The target is a DUF3820 family protein from Gammaproteobacteria.

Target sequence: MAAPADPQLLLTLARPMLYGKYRGRRIIDLPEPYLVWLARSGFAAGALGQTLALAYEIKLNGLTPMVIPIINRMSE

Starting nanobody: QLQLVESGGGLVQAGGSMRLSCAASRNIGLYIMGWHRQAPGKQRELVAKIILIIPIYADSVKGRFTISRDNTKNTVYLQMNSLKVEDTAVYYCAARNYGGPVDYWGQGTQVTVSS

Modelled complex:
């Protein structure tokens, strides 16, 4: 797994949700209550689950405004 | 599984500086790393944490403390400047998986700031 400073990890937040109520929405755009619900249910194993857990932490710490511009620039 | 060992604590005069280190037994790239402290008679409190490349600080230490990490050395640092007597505490390194509670704690290192 790449180090947290790896830009690739931030790019995964722009990927679409693959299932559920918000399928197709960028993971970083998932509503915080939905991410809280996923955390209580347990994030899936693997890359999608890791990305969901990262998005959860970003939202709980109020970092979304800082992260969104970075993701938008990298996603082109 | 993940072991954390703090070092660098000790006695320092108010106004002085000190750098704490936290060596991890394996790769820390998947963890939110942080520093907490506990003064006598008080609850353990967050001092700083780092999510990816983004540091977050308690209000009481903003502008004076800097958290950083070196993933190639599996080490996290806390640079403490302009130390105050109120910073006296045992400082603990912590690691948390994304989305979970704090999973791992170090044994702590004492920082004592004298006037």
């Amino acid at each position: 797994m790449a180090a947290p400073a790896d830009p690739q990890l931030l790019l995964t937040l722009a990927r679409p949700m693959l299932y559920g109520k918000y399928r197709g929405r960028r993971i970083i755009d998932l509503p915080e209550p939905y991410l809280v619900w996923l955390a209580r249910s347990g994030f899936a194993a693997g890359a999608l689950g890791q990305t969901l857990a990262l998005a959860y932490e970003i939202k709980l710490n109020g970092l979304t405004p800082m992260v969104i511009p970075i993701i938008n620039r990298m996603s082109e | 599984q993940l072991q954390l060992v703090e070092s660098g604590g000790g006695l320092v005069q108010a106004g002085g500086s000190m750098r704490l280190s936290c060596a991890a037994s394996r790769n820390i790239g998947l963890y939110i790393m942080g520093w907490h402290r506990q003064a006598p008679g008080k609850q353990r409190e967050l001092v700083a944490k780092i999510i990816l490349i983004i540091p977050i600080y308690a209000d009481s230490v903003k502008g004076r403390f800097t958290i950083s990490r070196d993933n190639t050395k599996n080490t996290v640092y806390l640079q403490m400047n302009s130390l105050k007597v109120e910073d006296t505490a045992v400082y603990y390194c912590a690691a948390r998986n994304y989305g979970g509670p704090v999973d791992y704690w170090g044994q702590g290192t004492q920082v004592t700031v004298s006037s």

Every structure and binding effect described here is computed, not measured.

## Mutant 1

The starting binder cannot be placed reliably on the target, so its contacts are unknown. What does R to L at position 96 (CDR3, numbering sequentially along the chain) do?

Prediction: The modelled interface deteriorates. Placement remains uncertain, so no contact explains why.

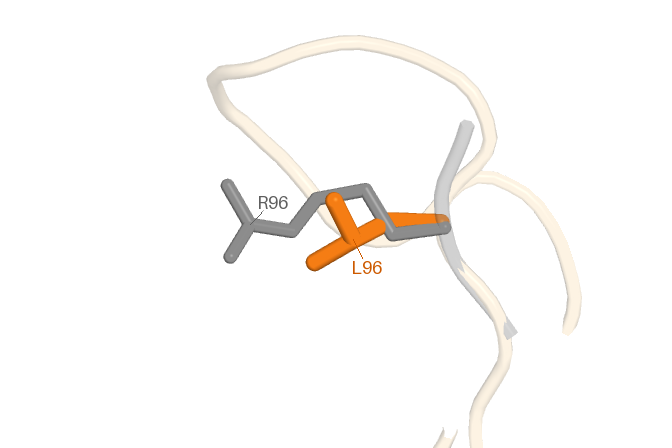
R to L at position 96, with the old binder laid onto the new pose: old side chain gray, new orange, and target residues blue, though none is near enough here. In every panel, a dashed line is a polar contact in that particular model; only those that persist from model to model count as bonds in the text.

## Mutant 2

Binder L52, in CDR2, has no known partners either. How does L to W at position 52 fare?

Prediction: The modelled interface deteriorates, again without a dependable pose.

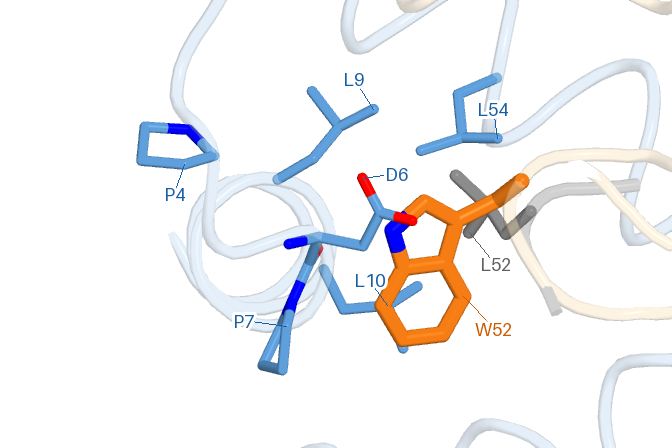
L to W at position 52, with target D6, L9, L10 and L54.

## Mutant 3

With contacts still unknown, what comes of G to R at position 99, in CDR3?

Prediction: The pose stays unresolved and the modelled interface deteriorates. The start remains the running best.

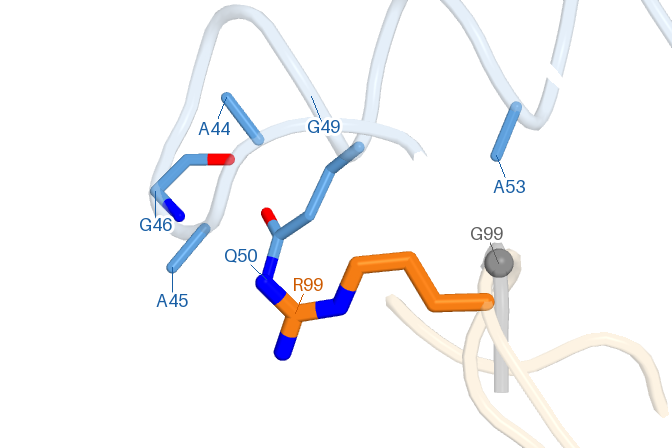
G to R at position 99 near target Q50 and A53, with the old binder laid onto the new pose.

## Mutant 4

What about L to V at position 52, a shorter hydrophobic side chain?

Prediction: The modelled interface improves greatly, making this the running best. A credible pose appears, with binder V52 against target D6, L9, L10 and L54. Valine probably fits this largely nonpolar patch better than bulkier leucine or tryptophan.

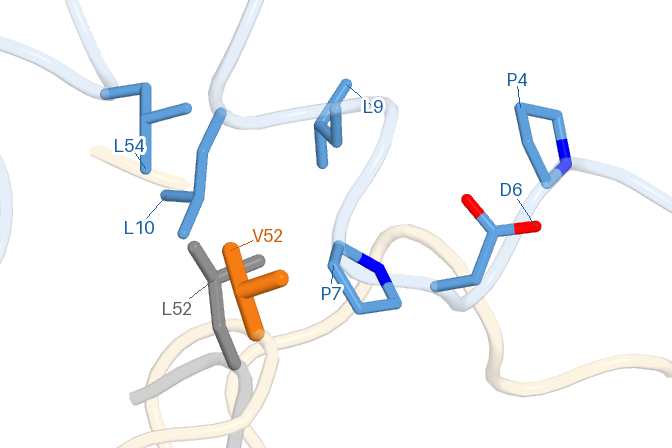
L to V at position 52, with target D6, L9, L10 and L54.

## Mutant 5

Binder N97, in CDR3, only grazes target E57. Does N to L at position 97 matter?

Prediction: The modelled interface improves, and the substitution is carried forward. Leucine also just grazes E57, but binder I51 gains contact with target L63. The benefit may be indirect, through how the loops settle.

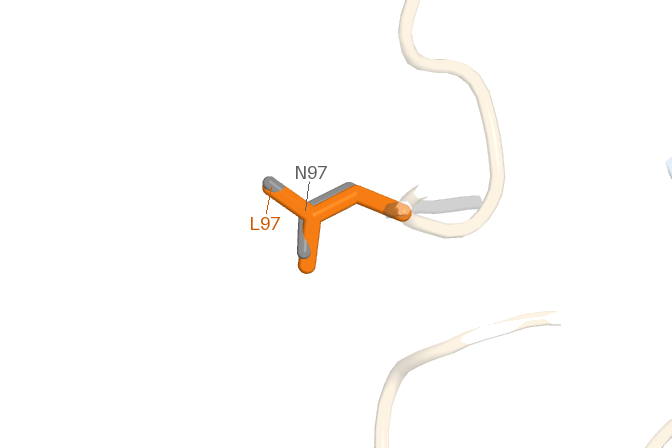
N to L at position 97, with no target residue near enough to draw.

## Mutant 6

Binder G99 makes a backbone hydrogen bond to target E57. What follows from G to S at position 99?

Prediction: The modelled interface deteriorates sharply. Serine loses the bond and merely brushes target A53, while binder Y98 loses its packing against E57. The loop may need glycine's flexibility or small size.

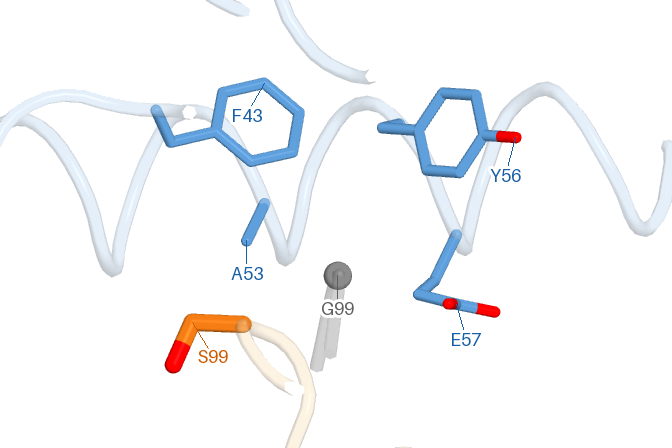
G to S at position 99, with target F43, A53, Y56 and E57.

## Mutant 7

In CDR2, binder I56 rests against target N61 and L63. How does I to R at position 56 compare?

Prediction: The modelled interface deteriorates greatly, although arginine keeps the L63 contact and hydrogen-bonds to the backbone of N61. That bond may not repay the cost of placing a charge beside leucine.

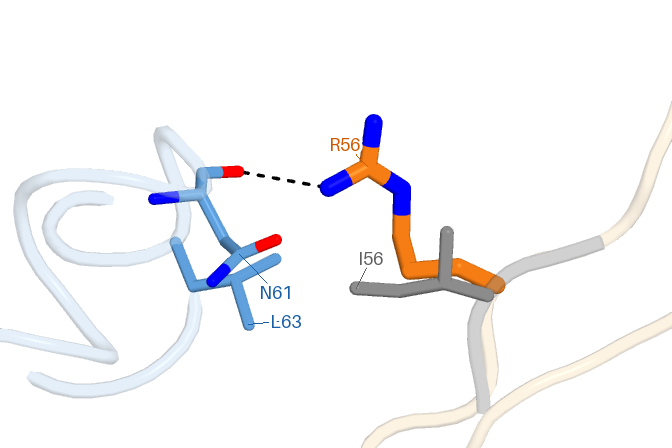
I to R at position 56, with target N61 and L63.

## Mutant 8

Binder V52 now meets target L9, L10 and L54, while binder I53 meets target A5, P7 and L10. What if V to Y at position 52 accompanies I to V at position 53?

Prediction: The modelled interface deteriorates markedly. Tyrosine contacts target D6, L9 and L10 and hydrogen-bonds to D6's backbone, but loses L54. Valine keeps only A5, and binder L30 loses target L9. Either crowding at 52 or thinner packing at 53 could be responsible.

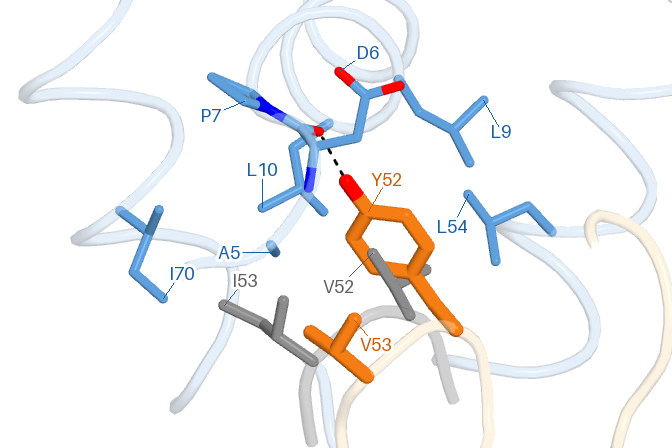
V to Y at position 52 and I to V at position 53, with target A5, D6, P7, L9, L10 and L54.

## Mutant 9

Binder I32, in CDR1, lies against target E57. What does I to Y at position 32 bring?

Prediction: A large deterioration of the modelled interface. Tyrosine still meets E57, but binder R96 loses its salt bridge to that glutamate, and binder L30 loses target L9. The ring probably disturbs its neighbours.

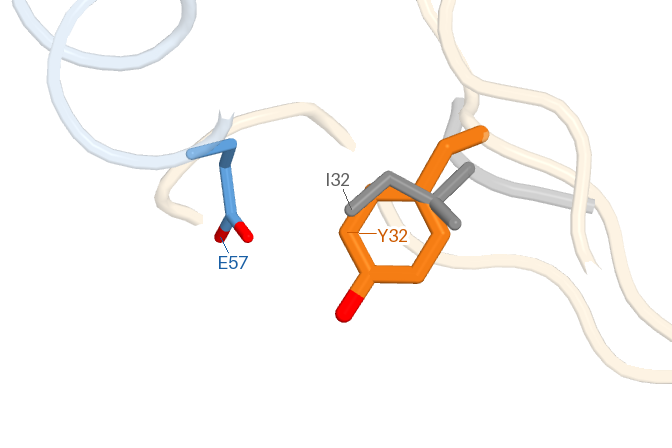
I to Y at position 32, with target E57.

## Mutant 10

Binder I51, in CDR2, contacts target N61 and L63. What happens with I to Q at position 51?

Prediction: The modelled interface deteriorates severely, and no reliable pose remains. This suggests that nonpolar packing here helps anchor the binder.

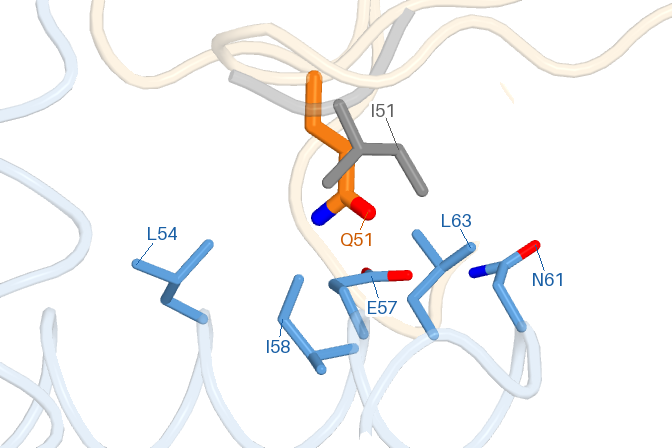
I to Q at position 51 near target I58, N61 and L63, with the mutant laid onto the earlier pose.

## Mutant 11

Binder G29 (CDR1) brushes target L9, and binder K49 (CDR2) hydrogen-bonds to target N61. How do G to S at position 29 and K to I at position 49 fare together?

Prediction: The modelled interface deteriorates greatly. Serine still brushes L9, while isoleucine has no consistent target contact. The lost hydrogen bond is a plausible cause, though neither substitution is tested alone.

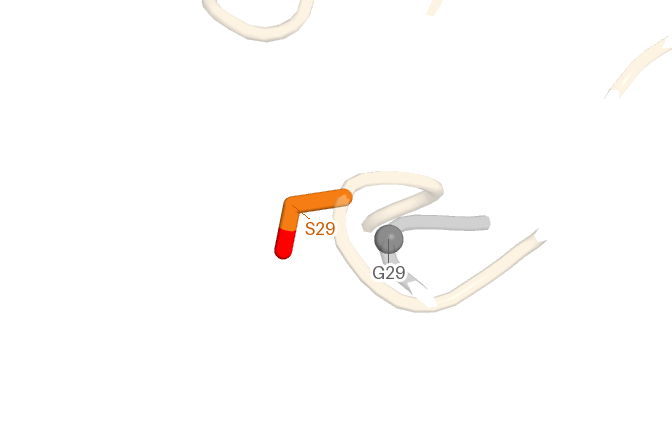
G to S at position 29, with no target residue near enough to draw.

## Mutant 12

Binder Y98, in CDR3, lies across target A53, L54 and E57. What is the effect of Y to V at position 98?

Prediction: The modelled interface deteriorates. Valine keeps A53 and L54 but not E57, and binder I51 loses target L63. Branching close to the backbone may suit this loop poorly.

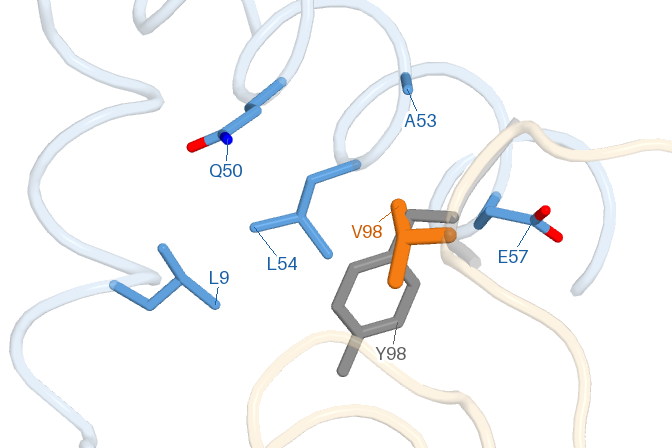
Y to V at position 98, with target A53, L54 and E57.

## Mutant 13

From the same tyrosine, touching target A53, L54 and E57, what does Y to A at position 98 do?

Prediction: The modelled interface is about unchanged, and the running best keeps tyrosine. Alanine contacts only A53, and binder I51 again loses target L63. The ring seems dispensable, and lost contacts do not explain why valine fares worse.

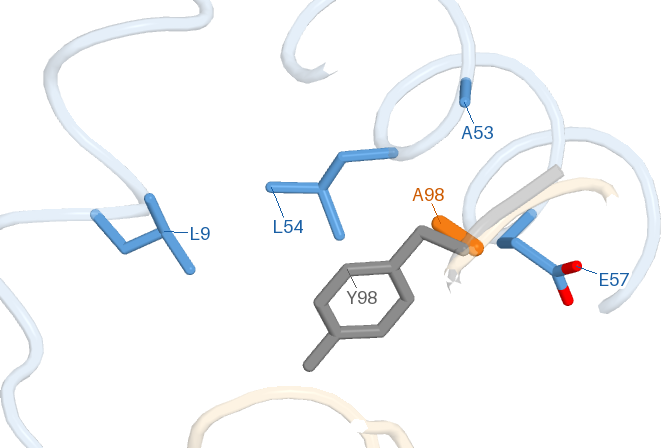
Y to A at position 98, with target L9, A53, L54 and E57.

## Mutant 14

Binder I53 sits against target A5, P7 and L10. How does I to R at position 53 turn out?

Prediction: The modelled interface deteriorates steeply. Arginine gives up that packing and only skims target D6, probably because its charge is ill suited to the nonpolar patch.

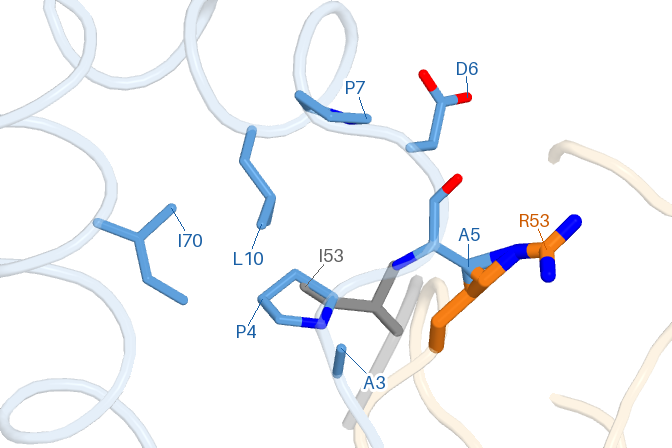
I to R at position 53, with target A5, D6, P7 and L10.

## Mutant 15

Given binder I32's packing against target E57, what comes of I to H at position 32?

Prediction: The modelled interface deteriorates greatly. Histidine hardly reaches E57. As with tyrosine, a flat ring seems a poor replacement for isoleucine's branched shape.

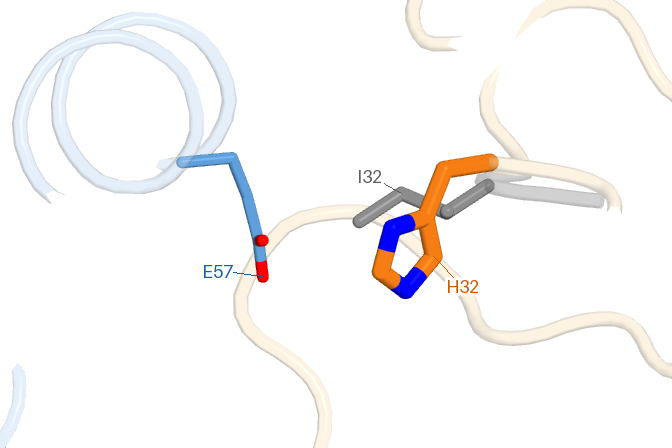
I to H at position 32, with target E57.

## Mutant 16

In the running best, binder G99 has its backbone hydrogen bond to target E57. What does G to R at position 99 do in this setting?

Prediction: The modelled interface deteriorates sharply, and the binder's placement becomes uncertain. This again suggests that the loop needs glycine.

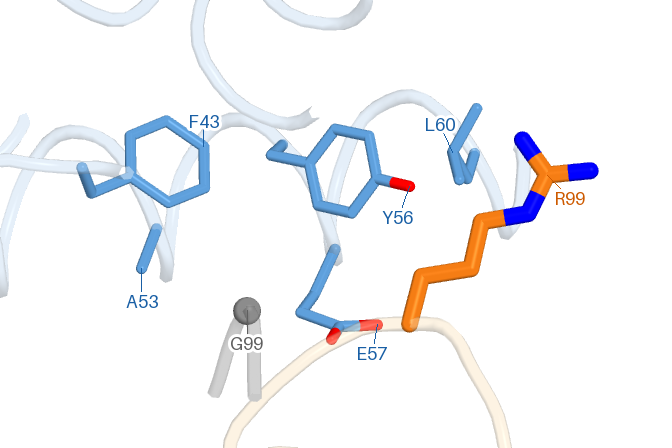
G to R at position 99 near target F43, Y56 and E57, with the mutant laid onto the earlier pose.

## Mutant 17

Binder G29 grazes target L9, and binder I54 (CDR2) contacts target L63 and M66. What results from G to S at position 29 with I to M at position 54?

Prediction: The modelled interface improves, and both substitutions enter the running best. Serine still grazes L9, while methionine keeps L63 and M66 and adds target L10, I58 and V67. Its long, flexible chain plausibly reaches further among these helical residues, though its effect cannot be separated from serine's.

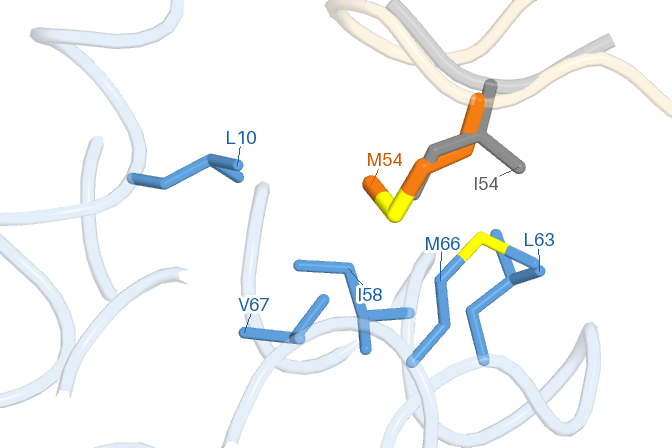
I to M at position 54, with target L10, I58, L63, M66 and V67.

## Mutant 18

Binder V52 contacts target L9, L10 and L54. What follows from V to G at position 52?

Prediction: The modelled interface deteriorates greatly. Glycine only skims target D6. In the binder's framework, N71 gains a hydrogen bond to that aspartate, and R69 loses target A5. Removing the side chain probably leaves the leucine patch unfilled.

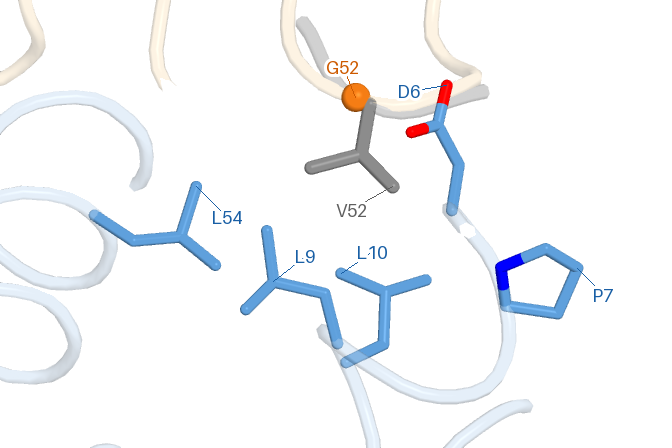
V to G at position 52, with target D6, L9, L10 and L54.

## What this target wants

The best design overall is mutant 17, whose confidently modelled interface improves greatly on the start. It carries G to S at position 29, L to V at position 52, I to M at position 54 and N to L at position 97.

Final sequence: QLQLVESGGGLVQAGGSMRLSCAASRNISLYIMGWHRQAPGKQRELVAKIIVIMPIYADSVKGRFTISRDNTKNTVYLQMNSLKVEDTAVYYCAARLYGGPVDYWGQGTQVTVSS

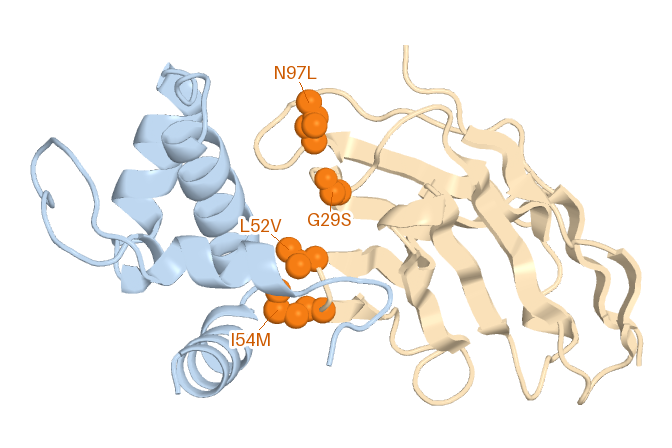
The final complex, target pale blue and binder pale orange, with side chains that differ from the start as orange spheres.

The predictions favor a hydrophobic CDR2 with closely fitted side chains: valine at 52 against target L9, L10 and L54, isoleucine at 53 against target A5, P7 and L10, and isoleucines at 51 and 56 against target N61 and L63. Methionine at 54, tested only alongside serine at 29, extends this packing.

They also favor keeping the partners of two polar target residues. Target N61 takes a hydrogen bond from binder K49, and target E57 engages the binder through a salt bridge with R96, a backbone hydrogen bond with G99 and packing with I32. Leucine at binder position 97 helps despite little direct contact, and position 98 accepts tyrosine or alanine better than valine.

The predictions disfavor polar or charged replacements at binder positions 51, 53 and 56, rings at 32, either bulk or glycine at 52, and replacing the glycine at 99. Where a mutant gains a hydrogen bond while giving up a fitted hydrophobic side chain, the modelled interface still deteriorates.